# Side-chain replacements in a minibinder against a DUF3168 protein

The target is a DUF3168 domain-containing protein from Gammaproteobacteria: MSILPIKPILKASPSVTTLLGTNPRIYEDIAPEGTEVPYIVWQELGGQANNHLDNAPANFDDVQFQVMVYDTYVGRAYEVREAVRKALESYCFILNPRISGFDPTTKQSMRGFDANWIQEI

The starting design is a 68-residue minibinder: ESMEAFGERLERKYAGSRDPEEVLRAFNAEYEALGGLNAERRGSRAYRRALRRFFRRFRRFYRRLRNQ

The predicted pose of the binder on its target:
């Protein structure tokens, strides 16, 4: 389980709650099978798995993460991603802001971004 | 524009700021306006190395702003 406060921040964000209500579907790593769209999945990326030998102090270590919005309606997936980006942009540096894809198994569009956490936790 | 040049330019632009969250939002906005600086090269080792240098420098700068 990640120490990043992603879910609390998104649940408190007007940009997110305007689109998704006060209880948006947000999951770390994987959503339950059959989860109704739209939903948000986020995960830490293995960015700190580099072969570092330096003694860098660590409270702001390179915690890289990805956010992905899943939806069968592509326009709504885009809107939700932009709302999530707005909610998080004062906490992280957004590196790959327009990840898009399609899951042929579930027939869901995917819209997301990568980010690097900056704020103290 | 290189990642290093981008970081240096924005640090100069916001050197006098007293609002670190505003600075972070501004960096994000300018970075996105540049198309996220060369999306097609994101997997390269040189790009990832440049990003790590950028983040070490930016965090140092950001920490100074927060500790004012």

The site centres on the target's strand residues Cys92 to Asn96, Asn116 and Trp117, together with loop residues such as Ser90 and Ile118 and the charged Asp62, Arg85 and Glu89. The binder faces it with its second and third helices. All structures and outcomes here are computed, so experiments might show different effects on binding.

Each mutant is made from the running best and compared with it. Replacements are always in the binder.

## Phenylalanine 58 to aspartate

What happens when phenylalanine 58, in helix 3, becomes aspartate?

The mutant underperforms in silico and is set aside. Phe58 rests against the target's Ile118, whereas the aspartate version cannot be placed reliably. A short, charged side chain probably makes a poor partner for isoleucine.

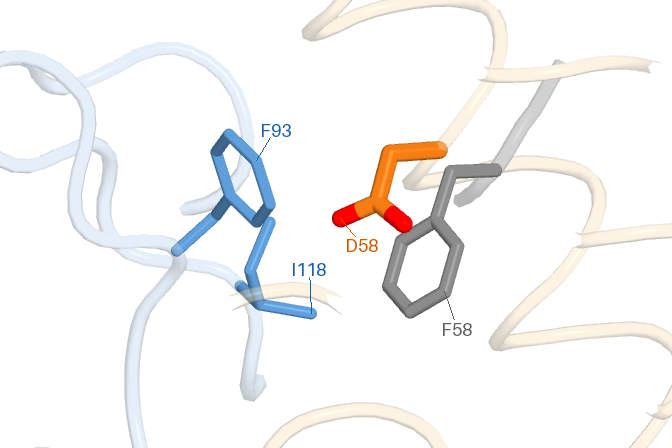
Phenylalanine 58 to aspartate, with the old side chain in gray, the new one in orange and the target's Phe93 and Ile118 in blue. Throughout, dashed lines are the polar contacts of just the one model drawn; the discussion ignores those that don't recur across predictions.

## Leucine 24 to asparagine

How does leucine 24 to asparagine, in helix 2, fare?

It is a predicted loss, so leucine stays. Leu24 nestles among the target's Ser90, Tyr91, Cys92 and Ile118. With asparagine the binding arrangement is uncertain, which suggests that this largely nonpolar patch prefers a hydrocarbon to an amide.

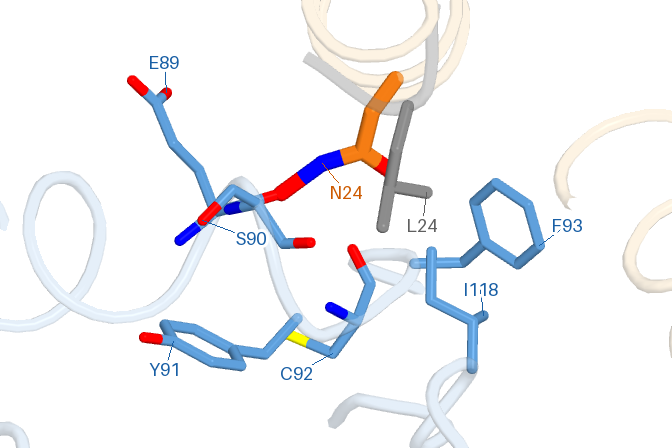
Leucine 24 to asparagine, with target residues Glu89 to Phe93 and Ile118.

## Glutamate 21 to proline

What comes of changing glutamate 21 to proline?

A large predicted gain makes this mutant the running best. Both residues only graze the target's Ser90 and Gln119, and the binder's Tyr31 loses contact with target Ile94, so the contacts do not explain the gain. Proline may steady the beginning of helix 2.

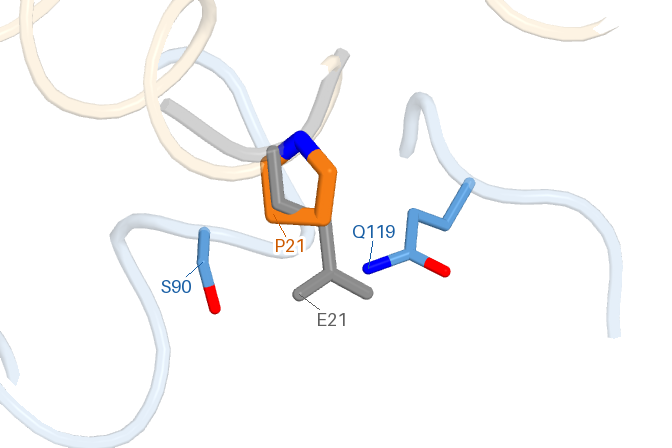
Glutamate 21 to proline, beside the target's Ser90 and Gln119.

## Tyrosine 31 to tryptophan and phenylalanine 55 to leucine

What if tyrosine 31 becomes tryptophan while phenylalanine 55 becomes leucine?

The pair outperforms the running best in silico, and both are carried forward. In helix 2, Trp31 keeps tyrosine's contacts with the target's Phe93 and Leu95 and adds a hydrogen bond to the Leu95 backbone. In helix 3, the smaller Leu55 retains target Phe93 and Asn116 but gives up Leu95 and Ile118. The binder's Arg42 also gains a hydrogen bond to that Leu95 backbone and contact with target Asn96. Neither replacement can be credited alone.

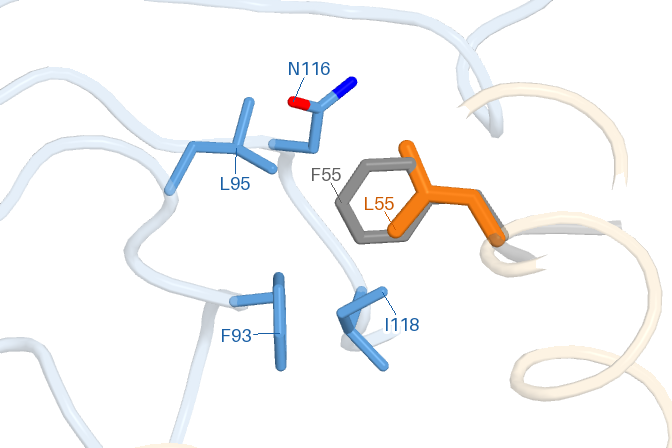
Phenylalanine 55 to leucine, with the target's Phe93, Leu95, Asn116 and Ile118.

## Arginine 63 to glutamate

Does arginine 63 to glutamate, a charge reversal in helix 3, matter?

The mutant scores below the running best and is dropped. Arg63 has no consistent partner in this design, but glutamate lies near the target's Glu120, where repulsion is plausible. Elsewhere, binder Trp31 gains a hydrogen bond to the backbone of target Ile94, and binder Leu24 loses target Phe93.

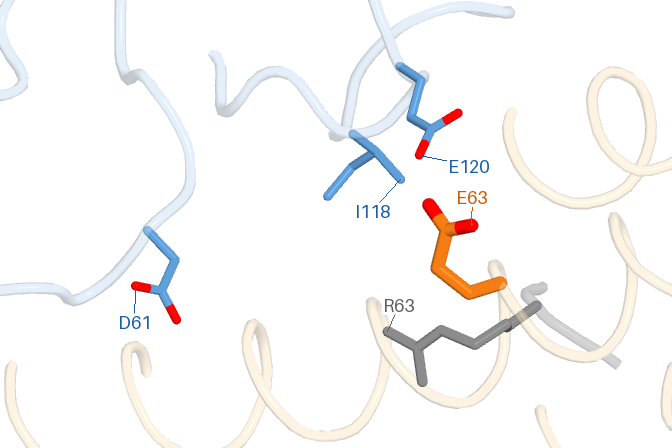
Arginine 63 to glutamate, with the target's Asp61, Ile118 and Glu120.

## Arginine 42 to proline

How does the binder respond to arginine 42 to proline, in a loop?

The prediction is about level, and arginine is retained. Proline gives up a hydrogen bond to the backbone of target Leu95 and contact with Asn96, while binder Phe27 loses target Phe93. These interactions appear dispensable here.

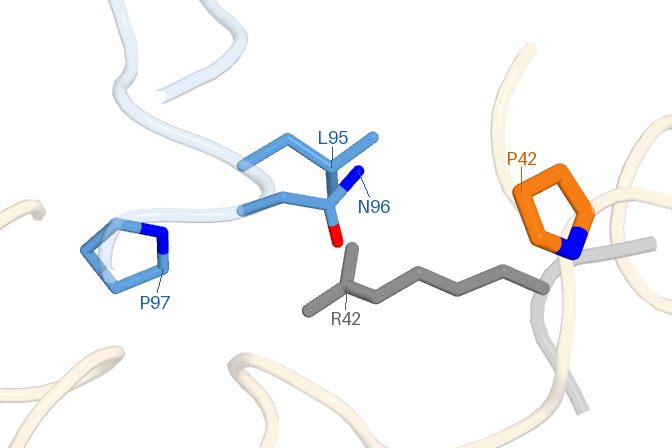
Arginine 42 to proline, near the target's Leu95, Asn96 and Pro97.

## Asparagine 28 to phenylalanine

What does asparagine 28 to phenylalanine do in helix 2?

It brings a large predicted loss and is discarded. Asn28 hydrogen-bonds to the target backbone at Glu89, Cys92 and Ile94 and lies against Phe93 and Ile94. A phenyl ring cannot supply those bonds, which may be why no dependable complex emerges.

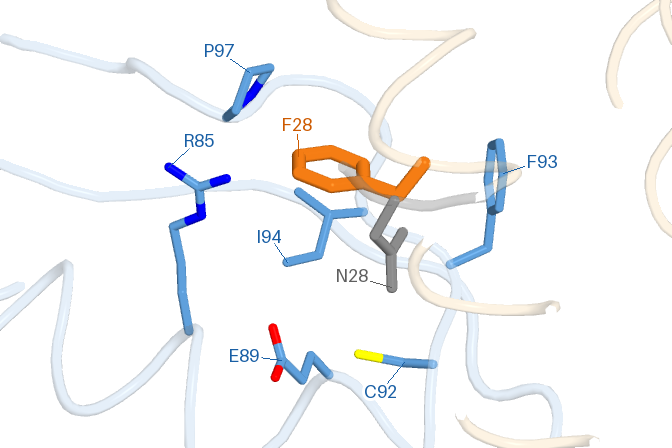
Asparagine 28 to phenylalanine, with target residues including Glu89, Cys92, Phe93 and Ile94.

## Alanine 29 to tyrosine

And alanine 29 to tyrosine, one position along?

The computed outcome hardly moves, so the running best stands. Either side chain only brushes the target's Arg85, so the ring seems to add little to the interface. The binder's Arg42 loses its hydrogen bond to the backbone of target Leu95.

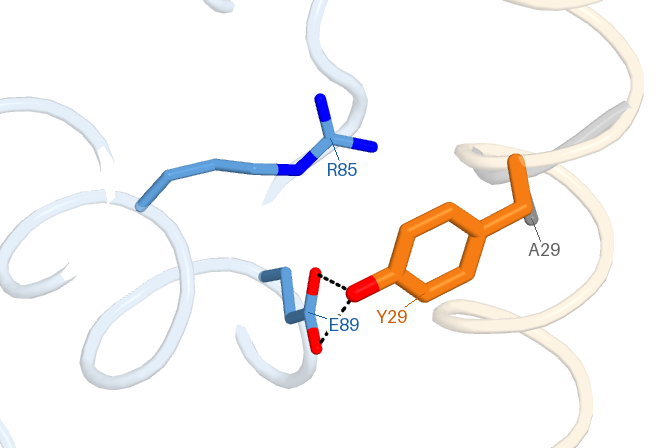
Alanine 29 to tyrosine, with the target's Arg85 and Glu89.

## Asparagine 28 to tryptophan

Where does asparagine 28 to tryptophan land?

It scores far below the running best, and asparagine stays. The mutant has no trustworthy placement. Tryptophan can donate a hydrogen bond, but like phenylalanine it is probably too bulky to stand in for a small amide against the target backbone at Glu89, Cys92 and Ile94.

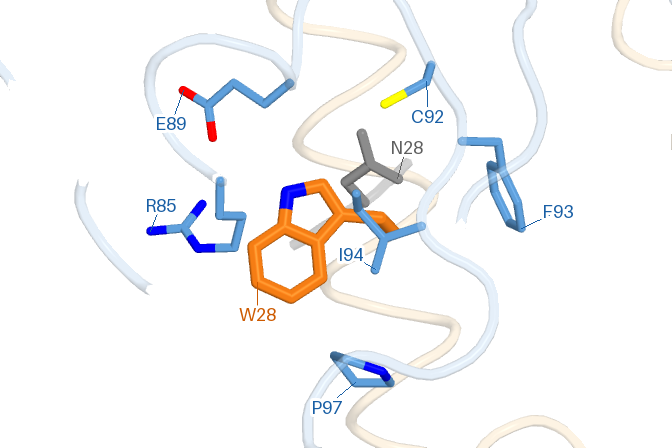
Asparagine 28 to tryptophan, with target residues including Glu89, Cys92 and Ile94.

## Leucine 24 to glutamine and leucine 51 to tryptophan

What follows from pairing leucine 24 to glutamine with leucine 51 to tryptophan?

The mutant underperforms heavily in silico and is not kept. Leu24 contacts the target from Ser90 to Phe93 and at Ile118, while Leu51, in helix 3, meets target Leu95. The new contacts are uncertain. Polarity at position 24 may hurt, as asparagine suggests, but tryptophan's bulk could also contribute.

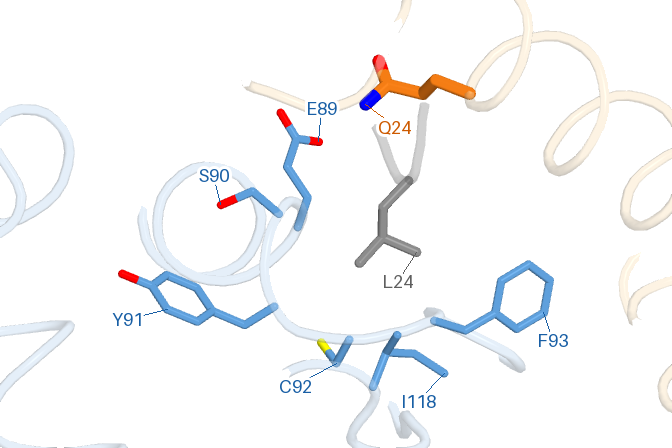
Leucine 24 to glutamine, overlaid on the earlier design's pose, with target residues Glu89 to Phe93 and Ile118.

## Glutamate 32 to glutamine and phenylalanine 58 to tyrosine

How do glutamate 32 to glutamine and phenylalanine 58 to tyrosine fare together?

The predicted loss is large, and neither is adopted. Glu32, in helix 2, forms salt bridges with the target's Arg85 and Arg98 and touches Pro97; Phe58 meets target Ile118. The mutant cannot be positioned with confidence. Removing the charge, adding a hydroxyl beside a nonpolar partner, or both could be responsible.

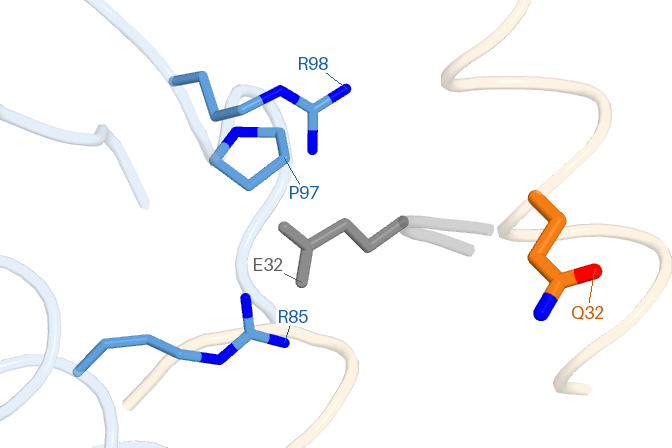
Glutamate 32 to glutamine, superimposed on the earlier design's pose, with the target's Arg85, Pro97 and Arg98.

## Tyrosine 62 to phenylalanine

What is the effect of tyrosine 62 to phenylalanine, in helix 3?

It roughly ties in silico, leaving tyrosine in place. Both rings lean on the target's Ile118, and phenylalanine also meets Gln119, while binder Arg66 picks up target Glu120. The hydroxyl does not appear essential.

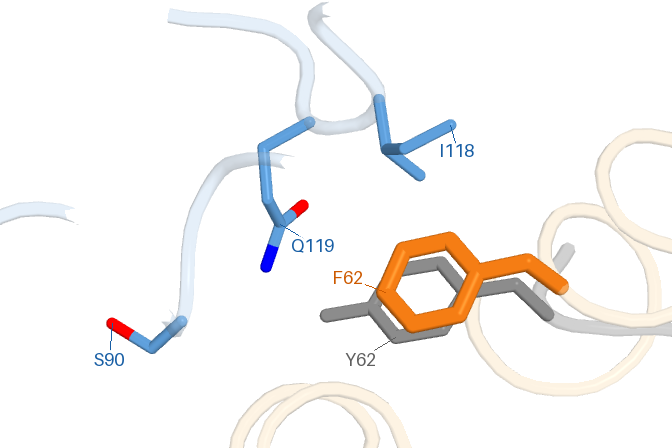
Tyrosine 62 to phenylalanine, with the target's Ser90, Ile118 and Gln119.

## Glycine 36 to valine and arginine 59 to aspartate

What if glycine 36 becomes valine and arginine 59 becomes aspartate?

This mutant scores far below the running best and goes no further. Gly36, in a loop, only skims the target's Leu95 and Pro97. Arg59, in helix 3, hydrogen-bonds to the target backbone at Asp61 and Trp117 and forms a salt bridge with Asp62. Aspartate would plausibly be repelled there, though valine might also strain the loop. No reliable arrangement is available to settle it.

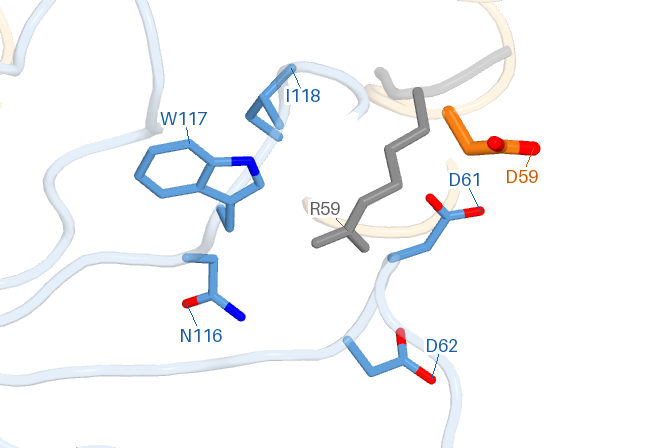
Arginine 59 to aspartate, overlaid on the earlier design's pose, with target residues including Asp61, Asp62 and Trp117.

## Leucine 24 to valine and arginine 59 to asparagine

How does leucine 24 to valine combine with arginine 59 to asparagine?

The result is a large predicted loss, so both are left behind. How the mutant sits is unclear. Both new side chains are shorter: valine may underfill the patch around target Tyr91 and Ile118, and asparagine lacks the charge to pair with target Asp62. Their effects cannot be separated.

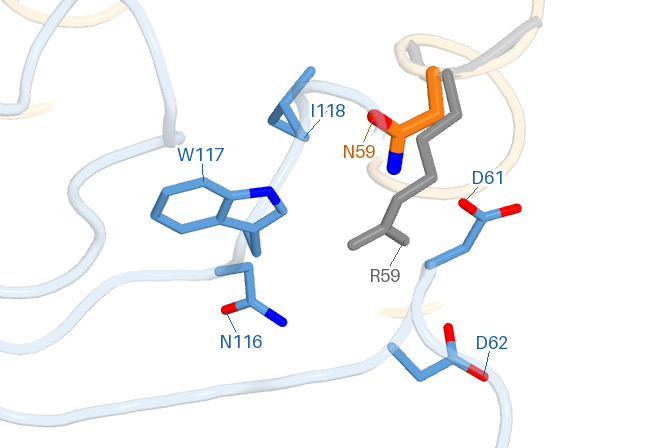
Arginine 59 to asparagine, set on the earlier design's pose, with target residues including Asp61, Asp62 and Trp117.

## Phenylalanine 27 to alanine

What happens when phenylalanine 27, in helix 2, is changed to alanine?

The mutant outperforms in silico and becomes the running best. Phe27 lies against the target's Phe93, which alanine scarcely reaches. Binder Leu55 gains contact with target Leu95, while binder Arg59 loses target Ile118. The contacts offer no clear explanation, though removing the ring may let its neighbours settle more comfortably.

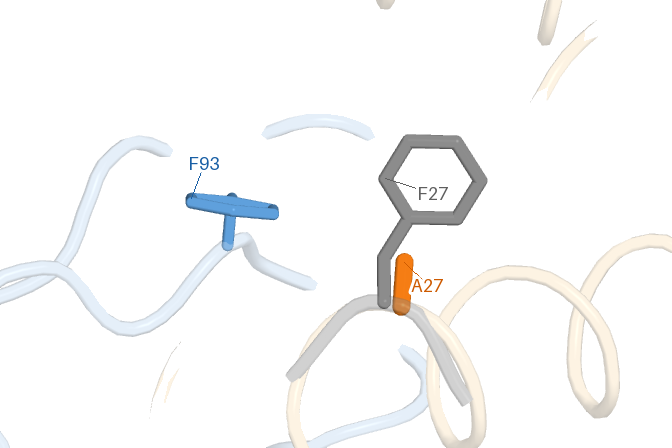
Phenylalanine 27 to alanine, beside the target's Phe93.

## Asparagine 28 to valine and arginine 63 to histidine

What comes of asparagine 28 to valine together with arginine 63 to histidine?

The pair scores far below the running best and is dropped. Val28 touches the target's Phe93 but lacks asparagine's backbone hydrogen bonds. Arg63 by now forms salt bridges with target Asp61 and Glu120, whereas histidine merely rests against Glu120. The binder shifts, and its Leu24 leaves target Ser90, Tyr91 and Cys92. Lost hydrogen bonding would fit every mutant at position 28, although histidine may share the cost.

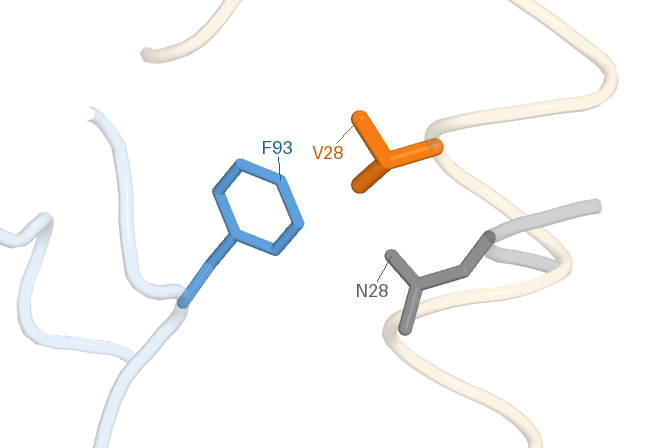
Asparagine 28 to valine, with the old binder overlaid on the new pose beside the target's Phe93.

## Arginine 25 to aspartate

How does arginine 25 to aspartate, in helix 2, turn out?

It underperforms by a wide margin in silico and is rejected. Arg25 lies along the target's Glu89 and Ser90, whereas aspartate brings a negative charge close to Glu89 and probably repels it. Binder Arg59 also loses its hydrogen bond to the backbone of target Trp117.

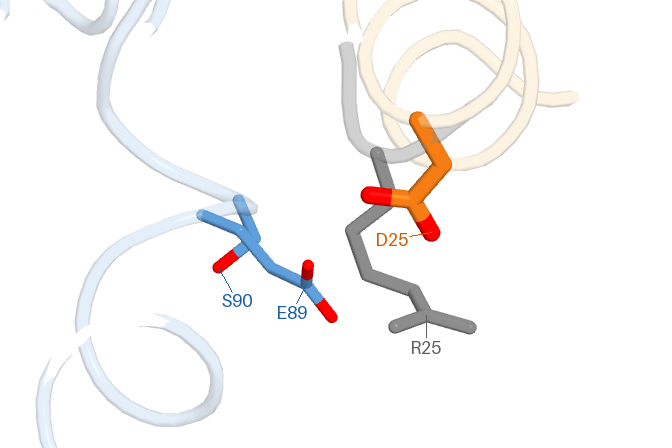
Arginine 25 to aspartate, with the target's Glu89 and Ser90.

## Arginine 25 to histidine

What about arginine 25 to histidine?

This is a predicted loss, though a smaller one, and arginine stays. Histidine hydrogen-bonds to the target's Glu89 but does not reproduce arginine's packing against Glu89 and Ser90, and binder Arg59 loses its bond to the backbone of target Asp61. Both mutants at position 25 suggest a preference for a long, positive side chain.

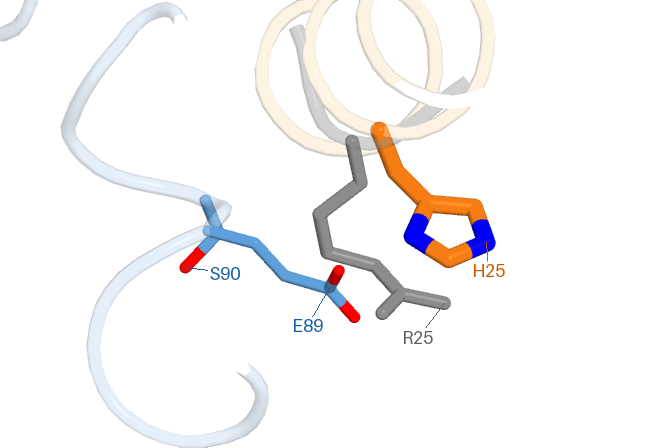
Arginine 25 to histidine, with the target's Glu89 and Ser90.

## The resulting design

The best design overall is: ESMEAFGERLERKYAGSRDPPEVLRAANAEWEALGGLNAERRGSRAYRRALRRFLRRFRRFYRRLRNQ

It carries glutamate 21 to proline, phenylalanine 27 to alanine, tyrosine 31 to tryptophan and phenylalanine 55 to leucine. It far outperforms the start in silico, and its interface is predicted with confidence.

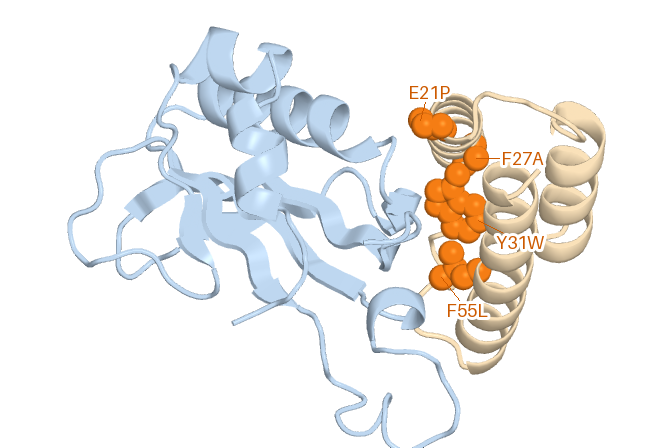
The whole final complex, with the target in pale blue, the binder in pale orange and the side chains that differ from the start as orange spheres.

## What does this target want from a binder?

The predictions favor a small amide at binder position 28, where asparagine bonds to the target backbone, surrounded by nonpolar side chains. The binder's Leu24, Trp31, Leu51, Phe54, Leu55 and Phe58 cover the surface around target Phe93, Leu95 and Ile118, and either tyrosine or phenylalanine serves at position 62. Proline at 21 and alanine at 27 are favored despite making little contact.

Around this core, the predictions favor complementary charges: binder Arg25 by target Glu89, binder Arg59 and Arg63 by target Asp61, Asp62 and Glu120, and binder Glu32 by target Arg85 and Arg98. The evidence for positions 31, 32, 51, 55 and 59 comes only from paired replacements, while positions 29 and 42 each tolerate the one change tried. In the binder, the predictions argue against hydrophobic replacements at 28, polar ones at 24 or 58, and acidic side chains facing the target's own acids.